The starting design was a 74-residue helical minibinder set against a DUF6984 domain-containing protein from Stenotrophomonas. All structures and binding outcomes here came from computed models of the pair, and none was measured.

Target sequence: MSDESRLHDHECRRFLDPEEKGLVTVLIDKAGQLNLPTGWLDRVQVIPLDDGGMGSLRFLPLMKRERRMGRQAAEVCFVDDDGVGVIVTLNLDEDDFPFELDVWKTNFQPLVHGLKVP

Starting design: MEEEARRLAEELREKGISRYFVEAFEEVFEILVERGKLDEARRLLSVIGYLLTRRGNMKRRLDAALEWMRELIQ

This is the structural model for those sequences.
């Protein structure tokens, strides 16, 4: 494992896809009013977390800053195509901006179908 | 891989995760490596790393993880 390789490859930034946007929208609505910049949902970038294919994401701040995980704002559940429950949680940083989308399939296996909007 | 496992075990201890869980993790990791199940060992490290950053449902997650780890070495 090379430091140069790691610096080069750890920036797998992307925007949310439609299913992710749907889930994040549901979670934001359940969390109550958050003070998000206009257009945040379409502008935020994410990095997939190494969670073994369950789909967890780190939200990047719109402007680079140091952040720490704060509170869990909301959660929803769906059932994957193999019948196993999946719990999706929106975690905020200490300034109440989205920090992580936590996707936990309860048997720690990869999602069969992918994310579903409950 | 072994260095990452050691680091993760230390992080679990620092977070106050039970000695029983940490020892189970260490034991399962060693068994997987000894058996040459390196993909499973890497997945275990990934799951432990994921758990360390979680908030909420922690007892439920740790219980599920123990069950899953036991199944990995069946």
């Amino acid at each position: 494992m090379s430091d140069e390789s790691r610096l080069h490859d750890h920036e797998c930034r992307r925007f949310l896809d439609p299913e992710e946007k749907g889930l994040v929208t549901v979670l934001i609505d359940k969390a109550g009013q958050l003070n998000l910049p206009t257009g945040w949902l379409d502008r935020v970038q994410v990095i997939p977390l190494d969670d073994g294919g369950m789909g967890s994401l780190r939200f990047l701040p719109l402007m680079k800053r140091e952040r720490r995980m704060g509170r869990q704002a909301a959660e929803v559940c769906f059932v994957d195509d193999d019948g196993v429950g999946v719990i999706v949680t929106l975690n905020l940083d200490e300034d109440d901006f989205p920090f992580e989308l936590d996707v936990w399939k309860t048997n720690f296996q990869p999602l069969v179908h992918g994310l579903k909007v409950p | 891989m072994e260095e990452e496992a050691r680091r993760l075990a230390e992080e679990l201890r620092e977070k106050g995760i039970s000695r029983y869980f940490v020892e189970a993790f260490e034991e399962v990791f060693e068994i997987l490596v000894e058996r040459g199940k390196l993909d499973e060992a890497r997945r275990l490290l990934s799951v432990i790393g994921y758990l360390l950053t979680r908030r909420g449902n922690m007892k439920r997650r740790l219980d599920a993880a123990l069950e899953w780890m036991r199944e990995l070495i069946q």

The binder sat on the target through helices 3 and 4 and the loop between them. Its Val47, Leu51, Ala64, Ala65 and Trp68 surrounded target Phe108, while Arg60 and Arg61 lay against target Trp104. Binder Arg54 formed salt bridges with target Glu100 and Asp102, and Asp102 also paired with binder Arg61 and hydrogen-bonded to Tyr50. Binder Arg43 and Ser46 hydrogen-bonded to the target loop carrying Asp50 and Gly52.

Every mutation was made in the binder, on the best design so far (the incumbent).

## Variant 1

With Arg43Thr+Arg60Leu+Arg61Tyr applied, predicted binding was maintained, and the starting design stayed. Thr43 in helix 3 lost the arginine's hydrogen bonds to the backbone of target Gly52 and Phe108, and binder Ser46 lost its backbone bonds too. In helix 4, Leu60 and Tyr61 still covered target Trp104, but the salt bridge from position 61 to Asp102 was gone. Binder Tyr50 newly reached target Phe108, so nonpolar packing may have offset the polar losses.

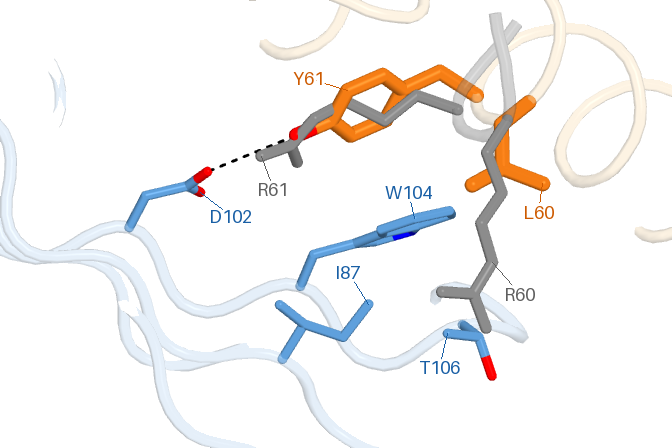
Arg61Tyr and Arg60Leu near target Asp102 and Trp104, with old side chains in gray, new ones in orange and target residues in blue. In every panel, a dashed line is a polar contact in that particular model; the text counts only contacts that most of the models share.

## Variant 2

In this binder, Glu30Arg+Leu38Glu+Arg61Lys boosted predicted binding, and the variant became the incumbent. Positions 30 (helix 2) and 38 (helix 3) had no steady target contact before or after. Lys61 kept both the Asp102 salt bridge and the Trp104 packing. Binder Arg60 gained a salt bridge to target Glu75 and Ala64 met Trp104, while Ser46 lost its bonds to target Asp50. No single mutation could be credited.

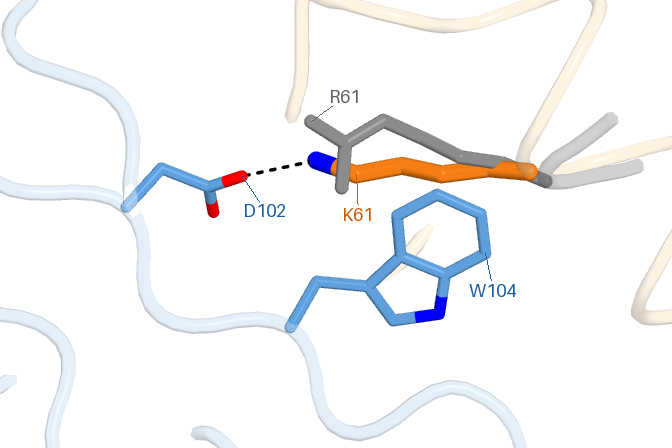
Arg61Lys beside target Asp102 and Trp104.

## Variant 3

Set against the incumbent, Arg43Asp+Arg54Glu+Lys61Tyr was predicted to bind far more weakly. The model could not place it reliably. Binder Arg43 had been resting on target Gln109, and Arg54 and Lys61 had supplied the positive charges facing target Glu100 and Asp102. Removing both charges and aiming a glutamate at that acidic patch probably caused repulsion.

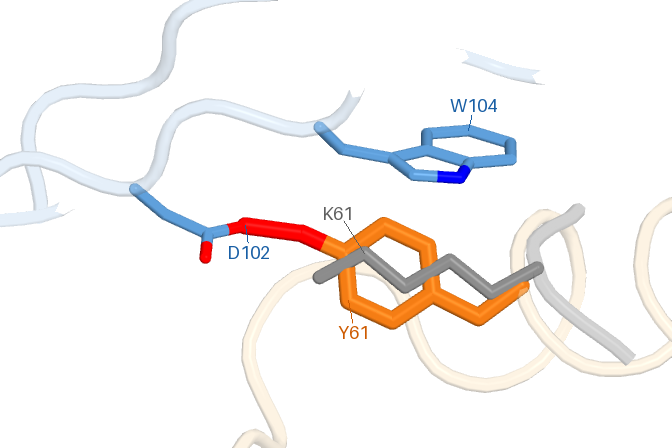
Lys61Tyr beside target Asp102 and Trp104.

## Variant 4

After Arg43Met+Lys61His+Ala65Gly, the modelled affinity was lower. Met43 only grazed target Gln109, His61 kept Trp104 but lost the Asp102 salt bridge, and Gly65 gave up most of the alanine's contact with Phe108. Glycine also tends to loosen helices. The binder shifted, bringing its Tyr50 onto target Trp104 and its Arg55 to the Met69 backbone, which apparently did not compensate.

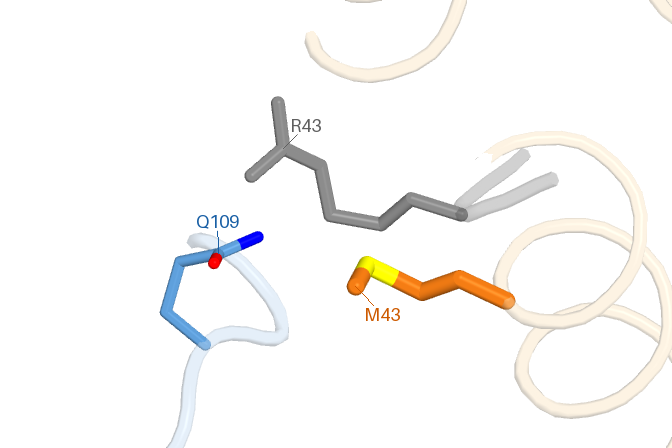
Arg43Met beside target Gln109.

## Variant 5

The Arg54Val+Lys61Trp+Ala65Ile variant was expected to bind much less strongly. Val54 made no steady contact where arginine had bridged target Glu100 and Asp102. Trp61 traded its salt bridge for wider packing on target Met54, Trp104 and Phe108, and Ile65 stayed on Phe108. The binder moved, and its Tyr50 left target Met54 for Leu49 and Ser56. Added hydrophobic bulk seemed a poor substitute for the charge pairs.

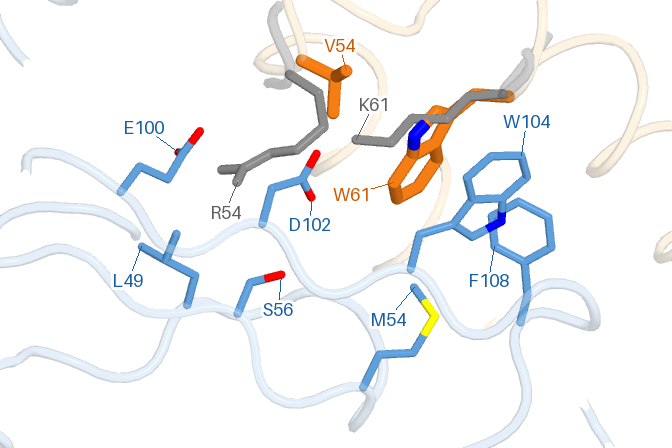
Lys61Trp and Arg54Val among target Met54, Glu100, Asp102, Trp104 and Phe108.

## Variant 6

When Arg55Pro was introduced, predicted binding held steady, and the incumbent was kept. Proline packed on target Met69 as arginine had, and binder Arg54 added a contact with target Leu49. This loop position evidently did not need its charge.

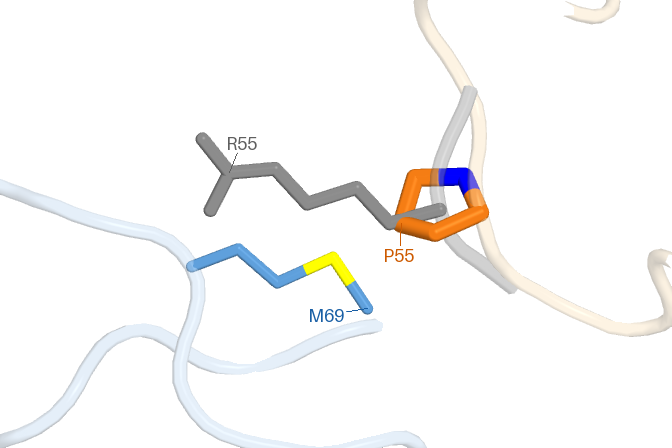
Arg55Pro beside target Met69.

## Variant 7

With Lys61Gln applied, binding was predicted to be reduced. Glutamine still lay on target Trp104 but could not form a salt bridge with Asp102. The binder shifted, and its Arg43 left target Gln109. This lone mutation suggested that the charge at 61 helped hold the binder in place. Tyrosine had been tolerated there in variant 1, though, perhaps through its ring packing or the accompanying mutations.

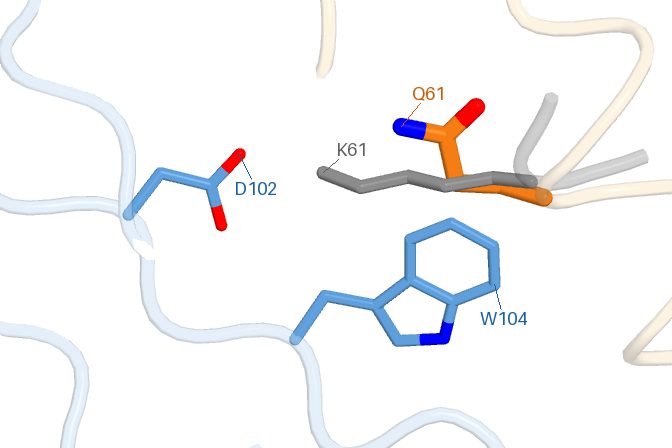
Lys61Gln beside target Asp102 and Trp104.

## Variant 8

Tyr50Ile+Arg54Met+Lys61Glu sharply reduced predicted binding. No dependable bound arrangement emerged. Binder Tyr50, in helix 3, had packed on target Asp51 and Met54 and hydrogen-bonded to Asp102. The mutations together removed the binder's polar partners for Asp102 and put a like charge near it, a plausible cause of the drop.

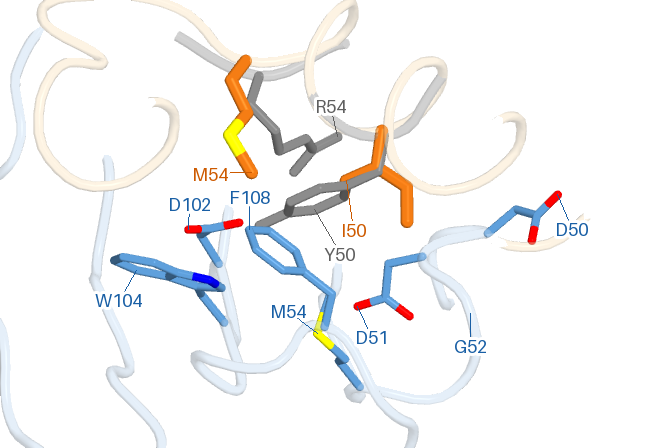
Tyr50Ile and Arg54Met, with the variant overlaid on the incumbent's pose, near target Asp51, Met54 and Asp102.

## Variant 9

Tyr50Phe and the incumbent were predicted to bind about equally, so the mutation was not carried forward. Without the hydroxyl, the hydrogen bond to target Asp102 disappeared, but the ring kept target Asp51 and Met54 and also reached Trp104 and Phe108. The hydroxyl appeared dispensable as long as a ring filled this space.

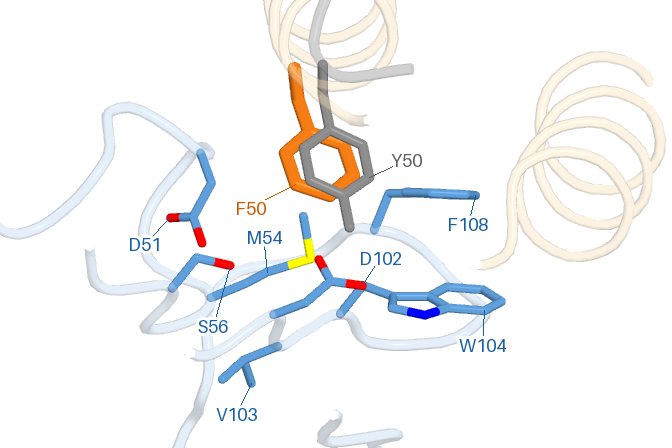
Tyr50Phe among target Asp51, Met54, Asp102, Trp104 and Phe108.

## Variant 10

After Tyr50Ala+Arg60Asn, the computed affinity was lower. Ala50 only brushed target Asp50 and Asp51, leaving the ring's former place against target Met54 and Asp102. Asn60 stayed on target Trp104 but lost the Glu75 salt bridge. The missing ring was a likely cost, although the two mutations were not separated.

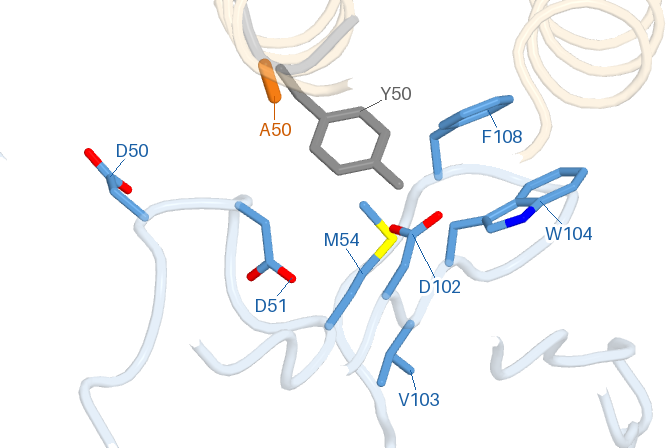
Tyr50Ala near target Asp50, Asp51, Met54 and Asp102.

## Variant 11

The Tyr20Glu+Arg60Pro variant was expected to bind much more strongly, and it became the incumbent. Position 20, in helix 2, had no steady target contact either way. Pro60 kept the packing on target Trp104 and gave up the Glu75 salt bridge. Binder Ser46 regained its hydrogen bond to target Asp50, but Ala64 left Trp104 and binder Arg7 came near the like-charged target Arg6. These contacts did not explain so large a gain. Proline may have stiffened the early part of helix 4, but Glu20 could equally have contributed.

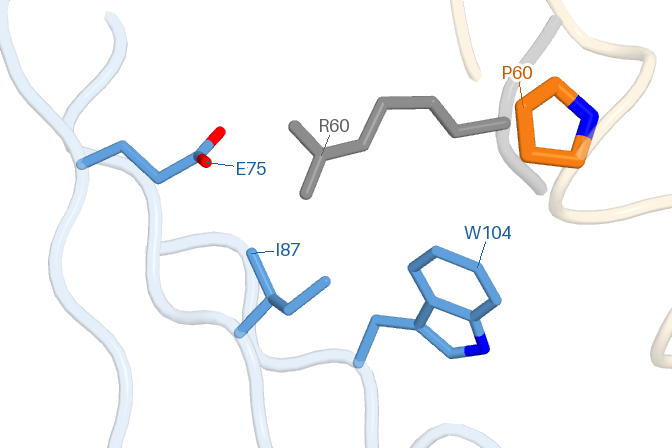
Arg60Pro near target Glu75, Ile87 and Trp104.

## Variant 12

When Thr53Phe was introduced, predicted binding improved, making this the new incumbent. Threonine, at the end of helix 3, had touched target Asp3 and Arg6. Phenylalanine kept those and extended to target Met1 and Ser2, while binder Arg54 added packing on target Asp102. The larger ring probably helped by burying more of the target's N-terminus.

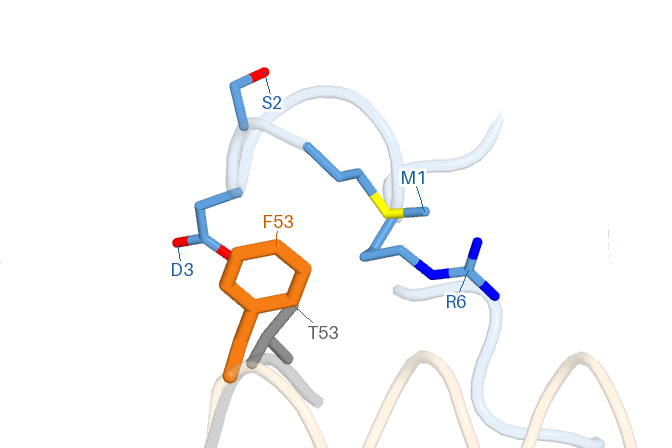
Thr53Phe against target Met1, Ser2, Asp3 and Arg6.

## Variant 13

With Val47Glu+Ala65Phe applied, predicted binding was greatly reduced. The models gave no trustworthy complex. Both original side chains had packed on target Phe108, from helices 3 and 4 respectively. A buried charge at 47, crowding at 65, or both could have spoiled the pocket for that ring.

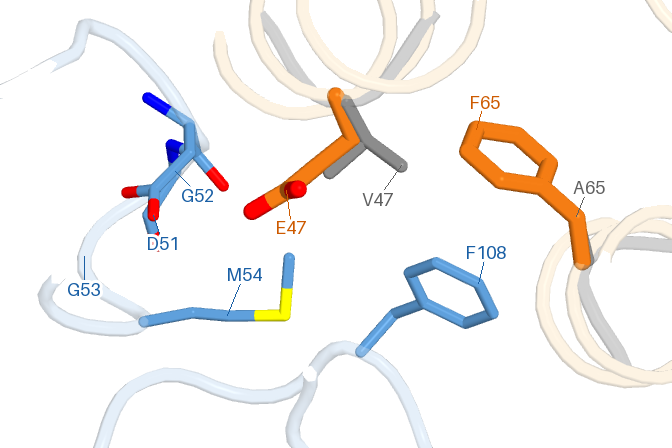
Val47Glu and Ala65Phe, with the variant overlaid on the incumbent's pose, near target Met54 and Phe108.

## Variant 14

In this binder, Glu11Ser+Ser46Tyr+Lys61Met cut predicted binding severely. Its position on the target became uncertain. Glu11, in helix 1, had packed on target Met1 and hydrogen-bonded to its backbone, Ser46 had bonded to target Asp50, and Lys61 had paired with Asp102. Tyrosine may have been too large beside Asp50, and methionine lacked the charge that variant 7 suggested was useful.

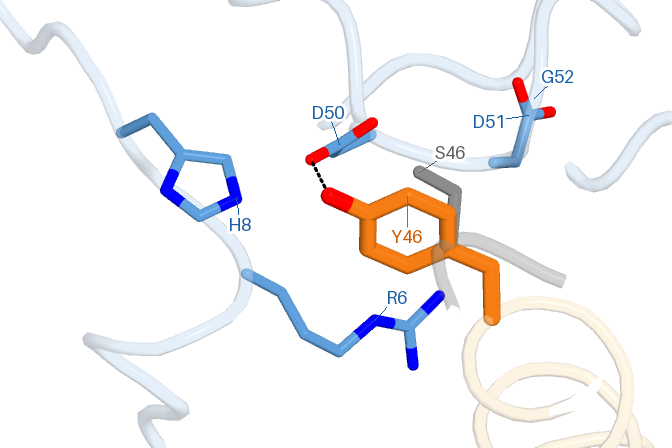
Ser46Tyr near target Arg6, Asp50, Asp51 and Gly52.

## Variant 15

Compared with the incumbent, Glu11Pro was predicted to bind about the same, and it was not kept. Proline lost both the packing and the hydrogen bond with target Met1. That contact therefore seemed peripheral, which pointed to the other two mutations as the likelier trouble in variant 14.

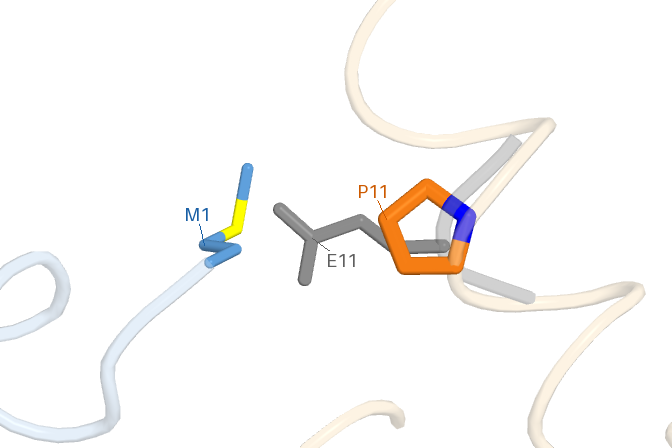
Glu11Pro near target Met1.

## Variant 16

After Val47His+Phe53Ser, the modelled affinity was far lower. The binder could not be placed with confidence. Histidine put a larger, polar ring where valine had met target Phe108, and serine removed the ring covering the target's N-terminus. Since earlier designs had managed with a small threonine at 53, position 47 was the stronger suspect, though it was never changed alone.

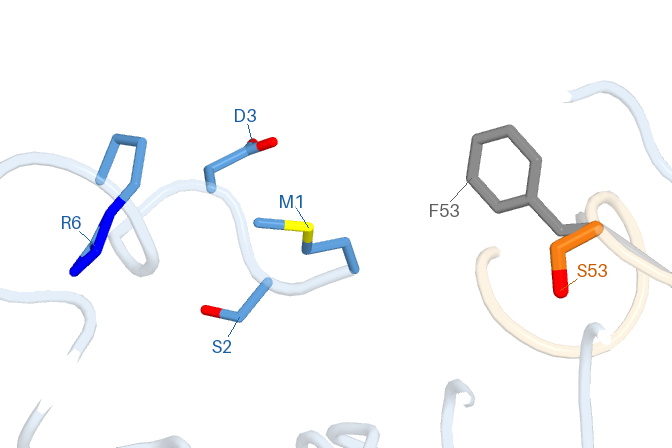
Phe53Ser near target Met1, Ser2, Asp3 and Arg6.

## Final design

The overall best was variant 12, carrying Tyr20Glu+Glu30Arg+Leu38Glu+Thr53Phe+Arg60Pro+Arg61Lys. It was predicted to bind far better than the starting design, with a confidently modelled interface.

Final sequence: MEEEARRLAEELREKGISREFVEAFEEVFRILVERGKEDEARRLLSVIGYLLFRRGNMKPKLDAALEWMRELIQ

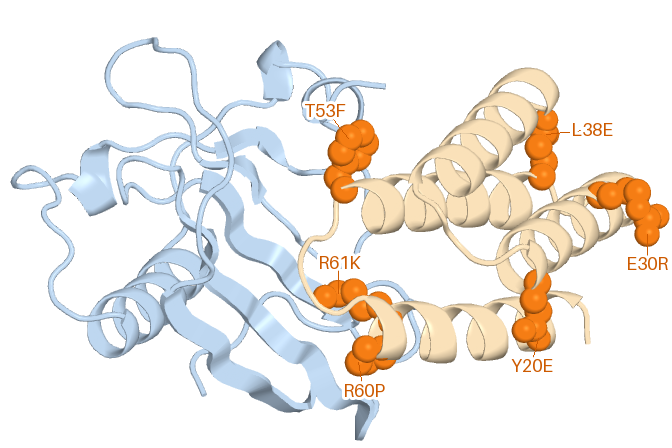
The whole final complex, with the target in pale blue, the binder in pale orange and side chains that differ from the start as orange spheres.

## What the target wants

The predictions favored positive charges at binder positions 54 and 61, facing target Glu100 and Asp102, with Lys61 also lying along Trp104. Around target Phe108 they favored keeping the nonpolar pocket of binder Val47, Leu51, Ala65 and Trp68. Aromatic rings suited position 50, against target Asp51 and Met54, and position 53, against the target's N-terminus. The best design also had a small Ser46 bonding to target Asp50, Arg43 reaching the target backbone, and Pro60 on Trp104, whose benefit was not separated from that of Glu20. Positions 11 and 55 tolerated proline without gain.

The predictions argued against acidic residues facing the acidic patch, and against losing both its salt-bridge partners. Polar or charged residues at 47, bulk at 46 or 65, glycine at 65 and small side chains at 50 or 53 also appeared in variants with weaker predicted binding, though always alongside other mutations.